# Tuning a minibinder against ribosomal protein bL21

The target was bacterial large ribosomal subunit protein bL21.

Target sequence: MYAVVETGGKQYKVAKSEIILVERLKAKEGAEVKLSKVLLAKEGNTTHIGNPYLKGSHVVCDVLGSARGDKVIAYKYKKRKSEKKKIGHRQDFTKLKVKEIEIAE

Starting binder sequence: SDDIDEKIEIIRQYLRLLEFLIQNKSEKEDLEIVMEAIAKVLRSAGKPVKPSFFGNKITLQVKVDDDYVYIEINIDKPTDFEKIFKQLEKIIKQ

Predicted starting complex, target first:
Amino acid sequence: MYAVVETGGKQYKVAKSEIILVERLKAKEGAEVKLSKVLLAKEGNTTHIGNPYLKGSHVVCDVLGSARGDKVIAYKYKKRKSEKKKIGHRQDFTKLKVKEIEIAE
Amino acid sequence: SDDIDEKIEIIRQYLRLLEFLIQNKSEKEDLEIVMEAIAKVLRSAGKPVKPSFFGNKITLQVKVDDDYVYIEINIDKPTDFEKIFKQLEKIIKQ
């Protein structure tokens, strides 16, 4: 069983007990959050698709903490003398553990 | 008019979902379900549409006036989903 959820403008495939890194949420470590923008859920051979979201469905997660991604640097093929100083932008993420996927019909 | 804009946004979300499922090598059945959902939105806007699934190709045959428009997605090849979205947006606004 898995679901596809949308949060922070991005999509994530989630299954029970998985750990995912999502765009930063306003939730502290130890809190419980529900991801309500469920696009699709697959349960055995049955696939539920939303219009575009499955109304009343949600994914229950525990917040494990915050994480900072690696610096995001524009890709640059250069081992030559042509270089420009570019300051990377760090993105903050929220680490979630998926507890339950609740599907409403 | 606002109803059409709503349908266009739903198509956008379904195309993003389709792209995500293809990239994650989801089962063909799931891709078919998303394509049928897109077809349903087009039909609700008065556009007769027939999706078909052969091998690694997904095709939407959409009737526009006296002509047919074919939208083809090859699962095994890179697909320009922004181009497909623009095509569908144009169709639904006609």

All structures and changes in binding described here came from computation, not from experiment.

## Trial 1: Q13R

Gln13, in the binder's first helix, packed against the target's Pro52. Replacing it with arginine left predicted binding about the same, so the starting sequence remained the working design. Arg13 kept the proline contact, formed a salt bridge with the target's Glu6, and both packed against and hydrogen-bonded to its Tyr53. Exposed polar contacts compete with water, which may explain why they added so little.

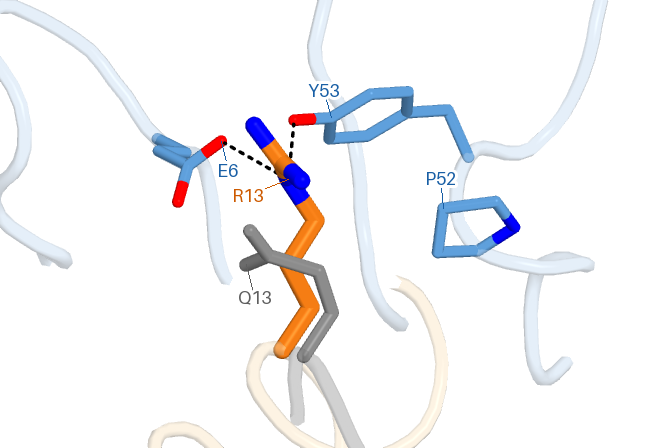
Q13R beside the target's Glu6, Pro52 and Tyr53, with the old side chain in gray, the new one in orange and target residues in blue. Here and below, any dashes link polar atoms that lie close in one sampled model; the description keeps to bonds found in a majority of the models.

## Trial 2: I10F, L21P, E27K

In the binder's first helix, Ile10 grazed the target's Asn51 and Pro52, and Leu21 grazed its Val4 and Leu40. The binder's loop residue Glu27 formed a salt bridge with the target's Lys42. Together, the substitutions were predicted to impair binding severely and were dropped. No reliable bound arrangement emerged. Proline can break a helix, and a lysine facing Lys42 could repel it, but neither effect was isolated.

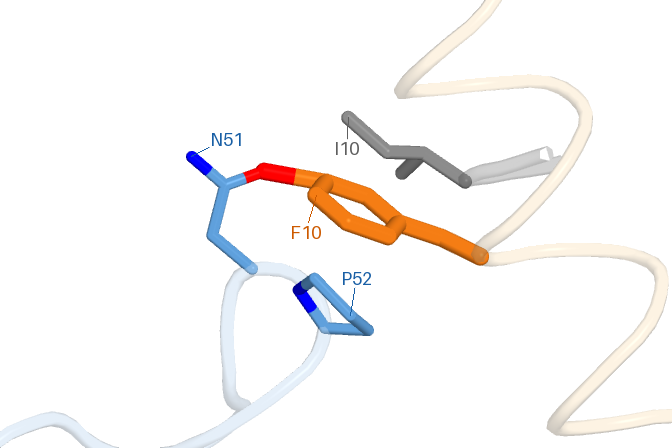
I10F near the target's Asn51 and Pro52.

## Trial 3: Y14H

Tyr14, in the binder's first helix, lay against the target's Ile49 and hydrogen-bonded to the backbone of its Gly50. Histidine was predicted to improve binding, and Y14H entered the working design. His14 kept the Ile49 contact without the hydrogen bond, while the binder's Ile10 settled against the target's Asn51. The smaller ring may have let the helix sit more comfortably along this loop.

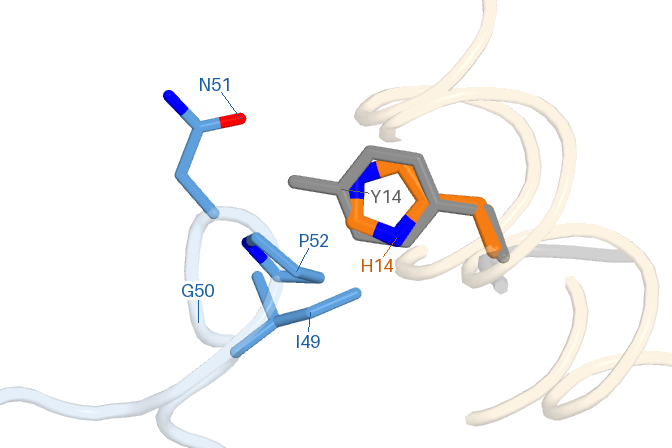
Y14H with the target's Ile49, Gly50, Asn51 and Pro52.

## Trial 4: V41Y

Val41, in the binder's second helix, only brushed the target's Asn51. Tyrosine here was predicted to impair binding sharply, so valine stayed. Tyr41 hydrogen-bonded to Asn51 and the binder's His14 to the target's Gly50 backbone, but the binder's Ile10 lost its packing on Asn51. The large ring may have crowded this edge, at a cost the hydrogen bonds could not repay.

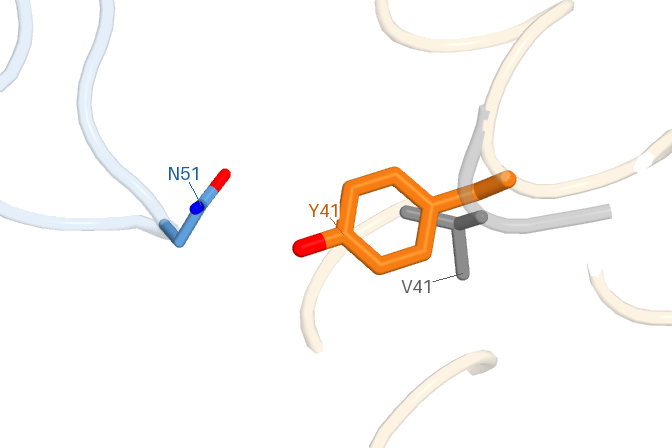
V41Y beside the target's Asn51.

## Trial 5: L17M

Leu17, in the binder's first helix, rested on a hydrophobic patch formed by the target's Val4, Leu39 and Leu40. The change to methionine was predicted to impair binding greatly and was discarded. Met17 still touched both leucines and reached the target's Ile49, but left Val4. A flexible, unbranched chain probably filled this space less well than leucine.

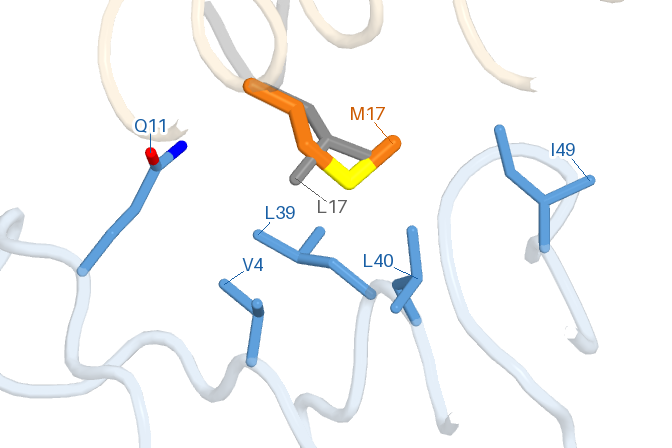
L17M among the target's Val4, Gln11, Leu39, Leu40 and Ile49.

## Trial 6: V34Y

The binder's Val34 packed against the target's Ile49 from the second helix. With tyrosine in its place, predicted binding was heavily impaired, and the substitution was not kept. The model found no dependable placement for the binder, perhaps because the ring was too large for the space valine had occupied.

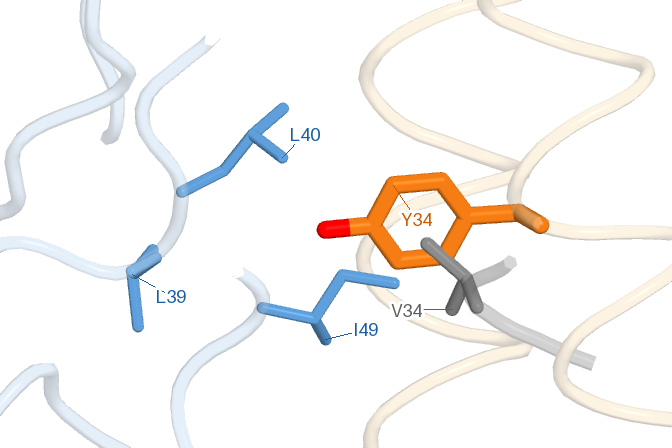
V34Y near the target's Leu39, Leu40 and Ile49.

## Trial 7: I10T, Q13R, I33A

The binder's Ile10 touched the target's Asn51, and Gln13 touched its Pro52. Ile33, in the binder's second helix, lay on the target's Thr47 and Ile49. The combination was predicted to improve binding, and all three substitutions joined the working design.

Thr10 packed on both Asn51 and Pro52, Arg13 repeated its contacts from trial 1, and Ala33 kept isoleucine's partners. The binder's Leu21 also gained the target's Leu40, while His14 lost Ile49. Since Q13R alone had been neutral, the smaller side chains may have allowed a closer fit, though no single substitution could be credited.

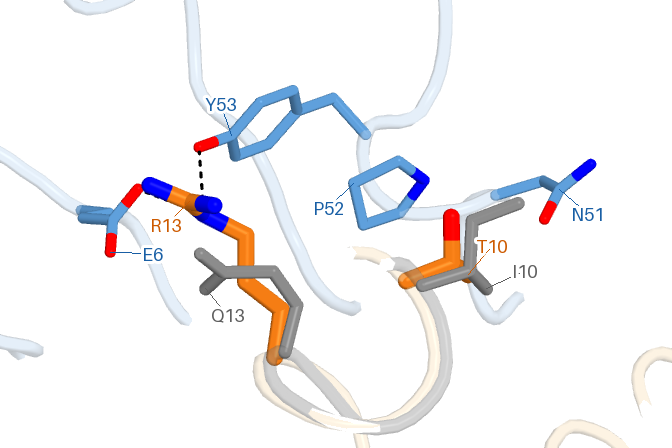
Q13R and I10T with the target's Glu6, Asn51, Pro52 and Tyr53.

## Trial 8: I92V

Ile92, in the binder's third helix, had no lasting contact with the target. Shortening it to valine made no appreciable difference to predicted binding, and isoleucine was retained. Val92 also stayed clear of the interface.

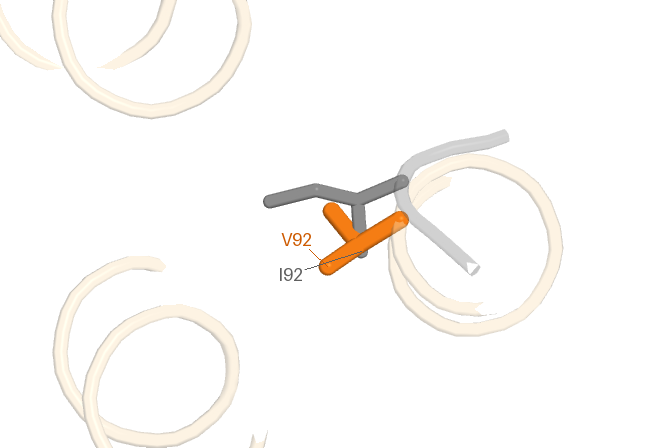
I92V, with no target residue close enough to draw.

## Trial 9: K93R

The binder's neighboring Lys93 was also out of steady reach of the target. Arginine left predicted binding essentially unchanged and was not adopted. It preserved the positive charge and likewise found no partner on the target.

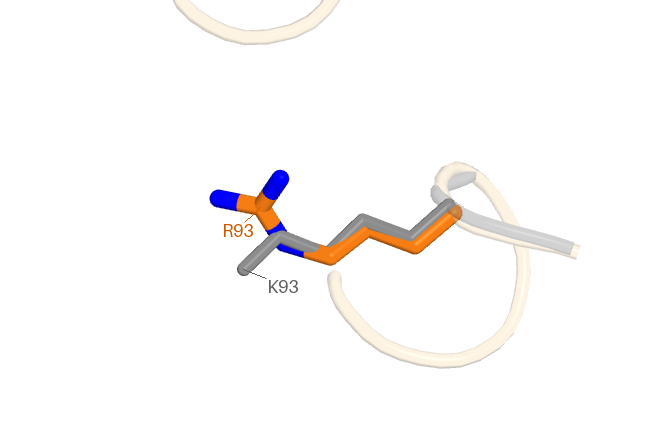
K93R, with no target residue within drawing range.

## Trial 10: L21A, E27D, D30S

The binder's Leu21 packed on the target's Leu40, and Glu27 paired with its Lys42. Asp30, in the binder's second helix, packed against and formed a salt bridge with that same lysine, while hydrogen-bonding to the target's Tyr2 and Thr47. The set was predicted to impair binding strongly and was set aside.

Asp27 preserved its salt bridge, but Ala21 lost contact and Ser30 only skimmed aspartate's former partners. The binder's Leu17 did gain the target's Ile49. Losing the Asp30 network was a plausible cause, though the lost Leu21 packing may also have mattered.

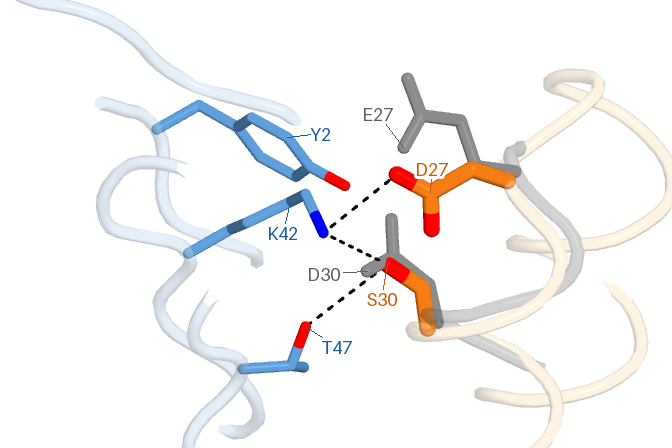
D30S and E27D with the target's Tyr2, Lys42 and Thr47.

## Trial 11: L17T

This substitution put threonine in place of the binder's Leu17, which covered the target's Val4, Leu39 and Leu40. It was predicted to impair binding markedly, and leucine stayed. Thr17 barely reached the two leucines. Short and partly polar, it probably left the patch poorly covered. Like methionine, it pointed to a need for leucine's particular shape.

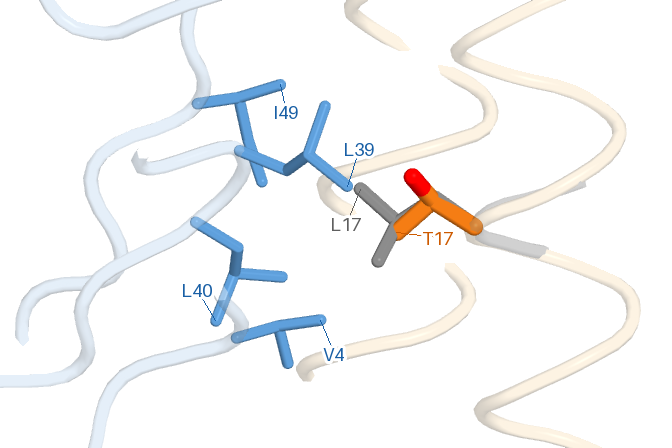
L17T facing the target's Val4, Leu39, Leu40 and Ile49.

## Trial 12: R13W, L21M, E29W

The binder's Arg13 engaged the target's Glu6, Pro52 and Tyr53, and Leu21 touched its Leu40. Glu29, in the binder's second helix, formed a salt bridge with the target's Lys42. A large impairment of binding was predicted, leaving the working design as it was.

Trp13 packed on Glu6 and Pro52 without arginine's polar bonds, Met21 kept Leu40, and Trp29 made no steady contact. The binder's Ala33 also came away from the target's Thr47 and Ile49. Lost charge pairing and added bulk could both have contributed.

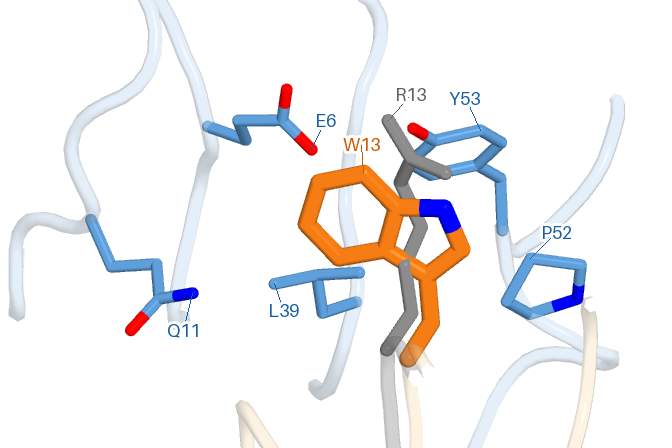
R13W with the target's Glu6, Gln11, Leu39, Pro52 and Tyr53.

## Trial 13: R16Q, D30W, A33W

Arg16, in the binder's first helix, lightly touched the target's Gly9 and Gln11. The binder's Asp30 linked the target's Tyr2, Lys42 and Thr47, and Ala33 sat on its Thr47 and Ile49. These changes were predicted to impair binding severely, and none was kept. The complex had no well-defined arrangement. Tryptophans a helical turn apart probably crowded this face while removing aspartate's polar bonds, but the individual effects were unresolved.

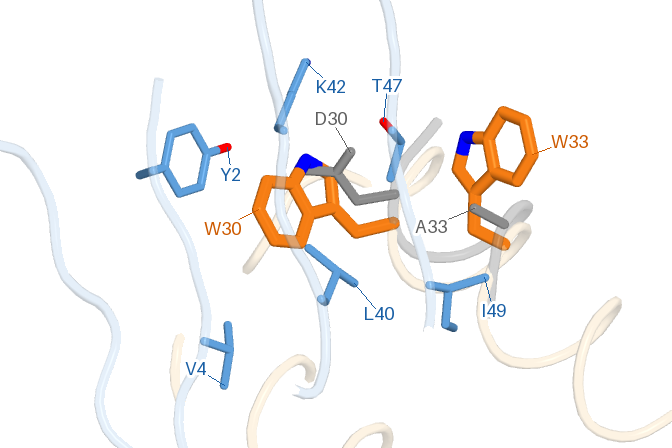
D30W and A33W near the target's Tyr2, Val4, Leu40, Lys42, Thr47 and Ile49.

## Trial 14: H14F, L17A, A33V

The binder's His14 now touched the target's Pro52, Leu17 covered its Val4, Leu39 and Leu40, and Ala33 met its Thr47 and Ile49. The trio was predicted to impair binding by a wide margin and was dropped.

The binder shifted on the target: Phe14 met Leu39 and Ile49, Ala17 met Gln11, and Val33 met Leu40. Other contacts were reshuffled, with the binder's Phe20 leaving the target's Val4. Given trials 5 and 11, removing Leu17 was a likely contributor.

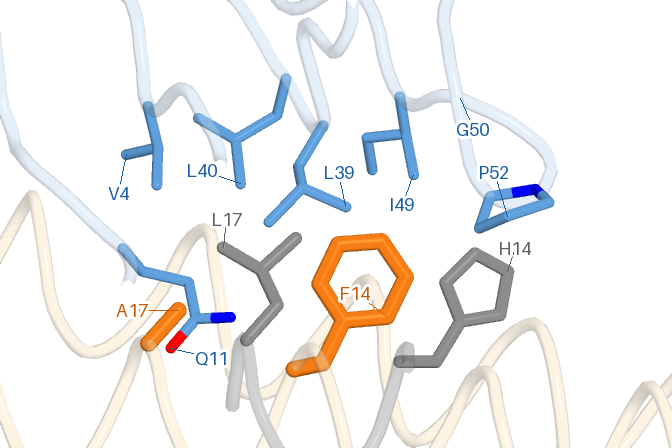
H14F and L17A with the target's Val4, Gln11, Leu39, Leu40, Ile49, Gly50 and Pro52.

## Trial 15: K40R

The binder's Lys40, in the second helix, made no consistent target contact. Predicted binding held level with arginine, so lysine remained. Arg40 found no partner either. Elsewhere, the binder's Arg13 gained packing on the target's Glu6 and Leu17 on its Ile49, without evident benefit.

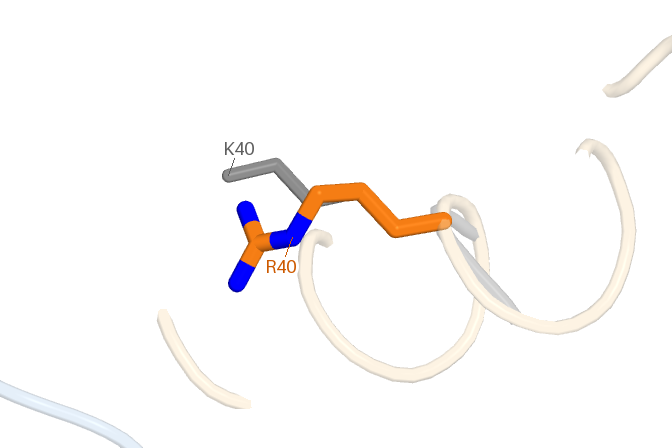
K40R, with no target residue near enough to show.

## Trial 16: A33V

The binder's Ala33 rested on the target's Thr47 and Ile49. Valine alone had little effect on predicted binding, and the working design kept alanine. Val33 touched the same residues, while the binder's His14 regained Ile49 and Leu21 lost the target's Leu40. Either small hydrophobic side chain seemed to fit, suggesting that A33V was not by itself responsible for the result of trial 14.

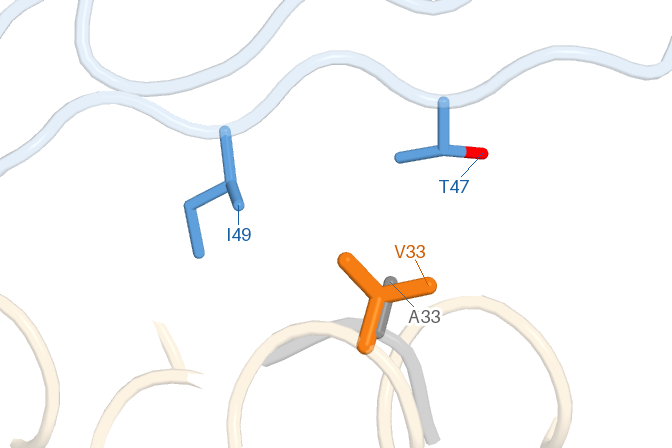
A33V against the target's Thr47 and Ile49.

## Trial 17: L17Y, F20Y, E29L

The binder's Leu17 sat on the target's Val4, Leu39 and Leu40. A turn along the helix, Phe20 lay across the target's Val4, Gln11, Tyr12 and Lys13, while the binder's Glu29 paired with its Lys42. Changing all three was predicted to impair binding drastically, and the variant was discarded. No trustworthy bound structure was obtained. Tyrosine may have overfilled position 17, though the added hydroxyl at 20 and the lost charge at 29 could also have hurt.

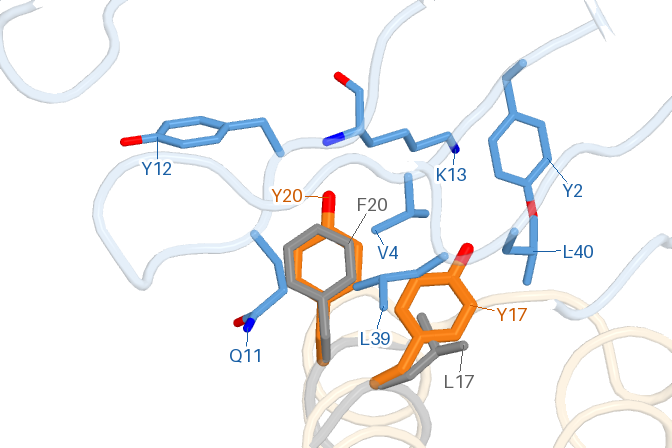
L17Y and F20Y laid onto the working design's pose, near the target's Tyr2, Val4, Gln11, Tyr12, Lys13, Leu39 and Leu40.

## Trial 18: F20L

Here the binder's Phe20, which spanned the target's Val4, Gln11, Tyr12 and Lys13, became leucine. This was predicted to improve binding and was carried into the working design.

Leu20 kept those partners except Lys13. The binder's Arg13 gained a backbone hydrogen bond with the target's Gln11 and packing on its Leu39, and His14 returned to Ile49, although Leu17 lost Leu39. Removing the ring may have let the first helix settle closer to the target's strands.

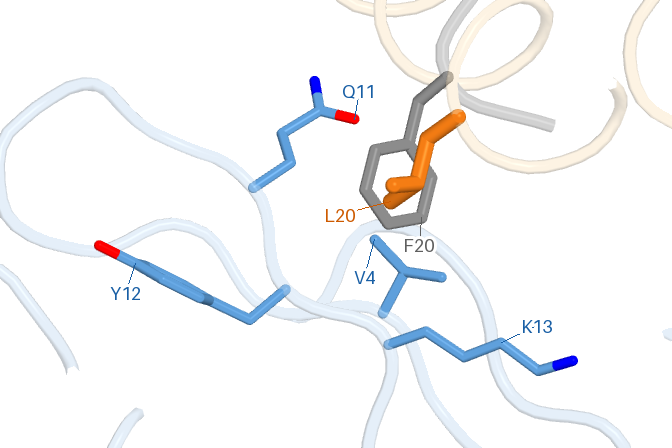
F20L with the target's Val4, Gln11, Tyr12 and Lys13.

## Trial 19: K40R

The binder's Lys40, still without a steady target contact, was again changed to arginine. Predicted binding scarcely moved, and the working design was kept. As before, Arg40 did not engage the target.

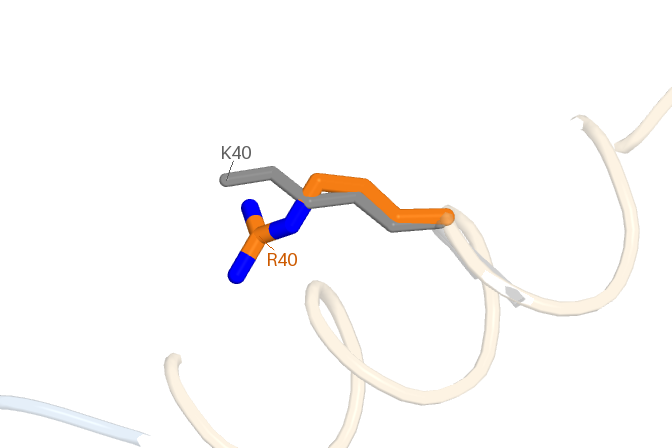
K40R in the Leu20 design, with no target residue close enough to draw.

## What the predictions favored

The best design carried I10T, Q13R, Y14H, F20L and I33A. It was predicted to bind far better than the starting design, with a confidently modelled interface.

Final binder sequence: SDDIDEKIETIRRHLRLLELLIQNKSEKEDLEAVMEAIAKVLRSAGKPVKPSFFGNKITLQVKVDDDYVYIEINIDKPTDFEKIFKQLEKIIKQ

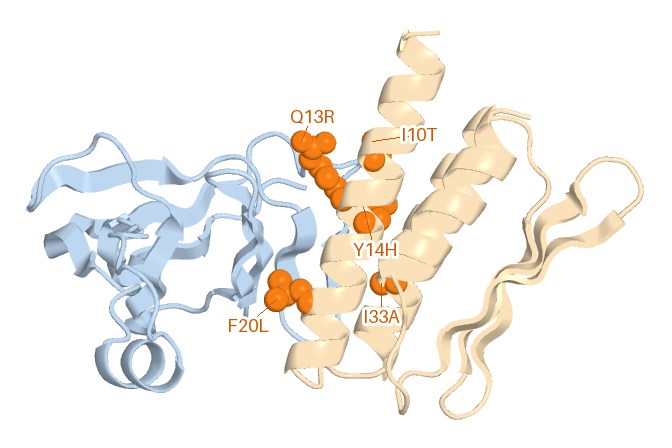
The final complex, with the target in pale blue, the binder in pale orange and side chains that differ from the start as orange spheres.

The predictions favored a hydrophobic center of moderately sized side chains. The binder's Leu17 ended on the target's Val4 and Leu40, and neither methionine nor threonine could replace it. Leucine also outperformed phenylalanine at binder position 20, against the target's Val4, Gln11 and Tyr12. Facing the target's Ile49, alanine or valine suited binder position 33, and valine was preferred to tyrosine at 34.

Around this center, the favored design placed polar side chains. The binder's His14 packed on the target's Ile49 and, in the final model, hydrogen-bonded to its Gly50 backbone. The binder's Thr10 met the target's Asn51 and Pro52, and Arg13 reached its Glu6 and Tyr53, although neither was shown to help alone. The binder's Glu27, Glu29 and Asp30 surrounded the target's Lys42, with Asp30 also bonding to its Tyr2 and Thr47. Every variant that removed one of these negative charges fared much worse, though always alongside other changes.

The predictions argued against large aromatic rings at binder positions 34 and 41, against changing Leu17 and, less directly, against disturbing the acidic cluster. Conservative swaps away from the interface offered nothing, and extra hydrogen bonds did not guarantee a gain. Above all, they favored compact side chains that fitted this surface without crowding it.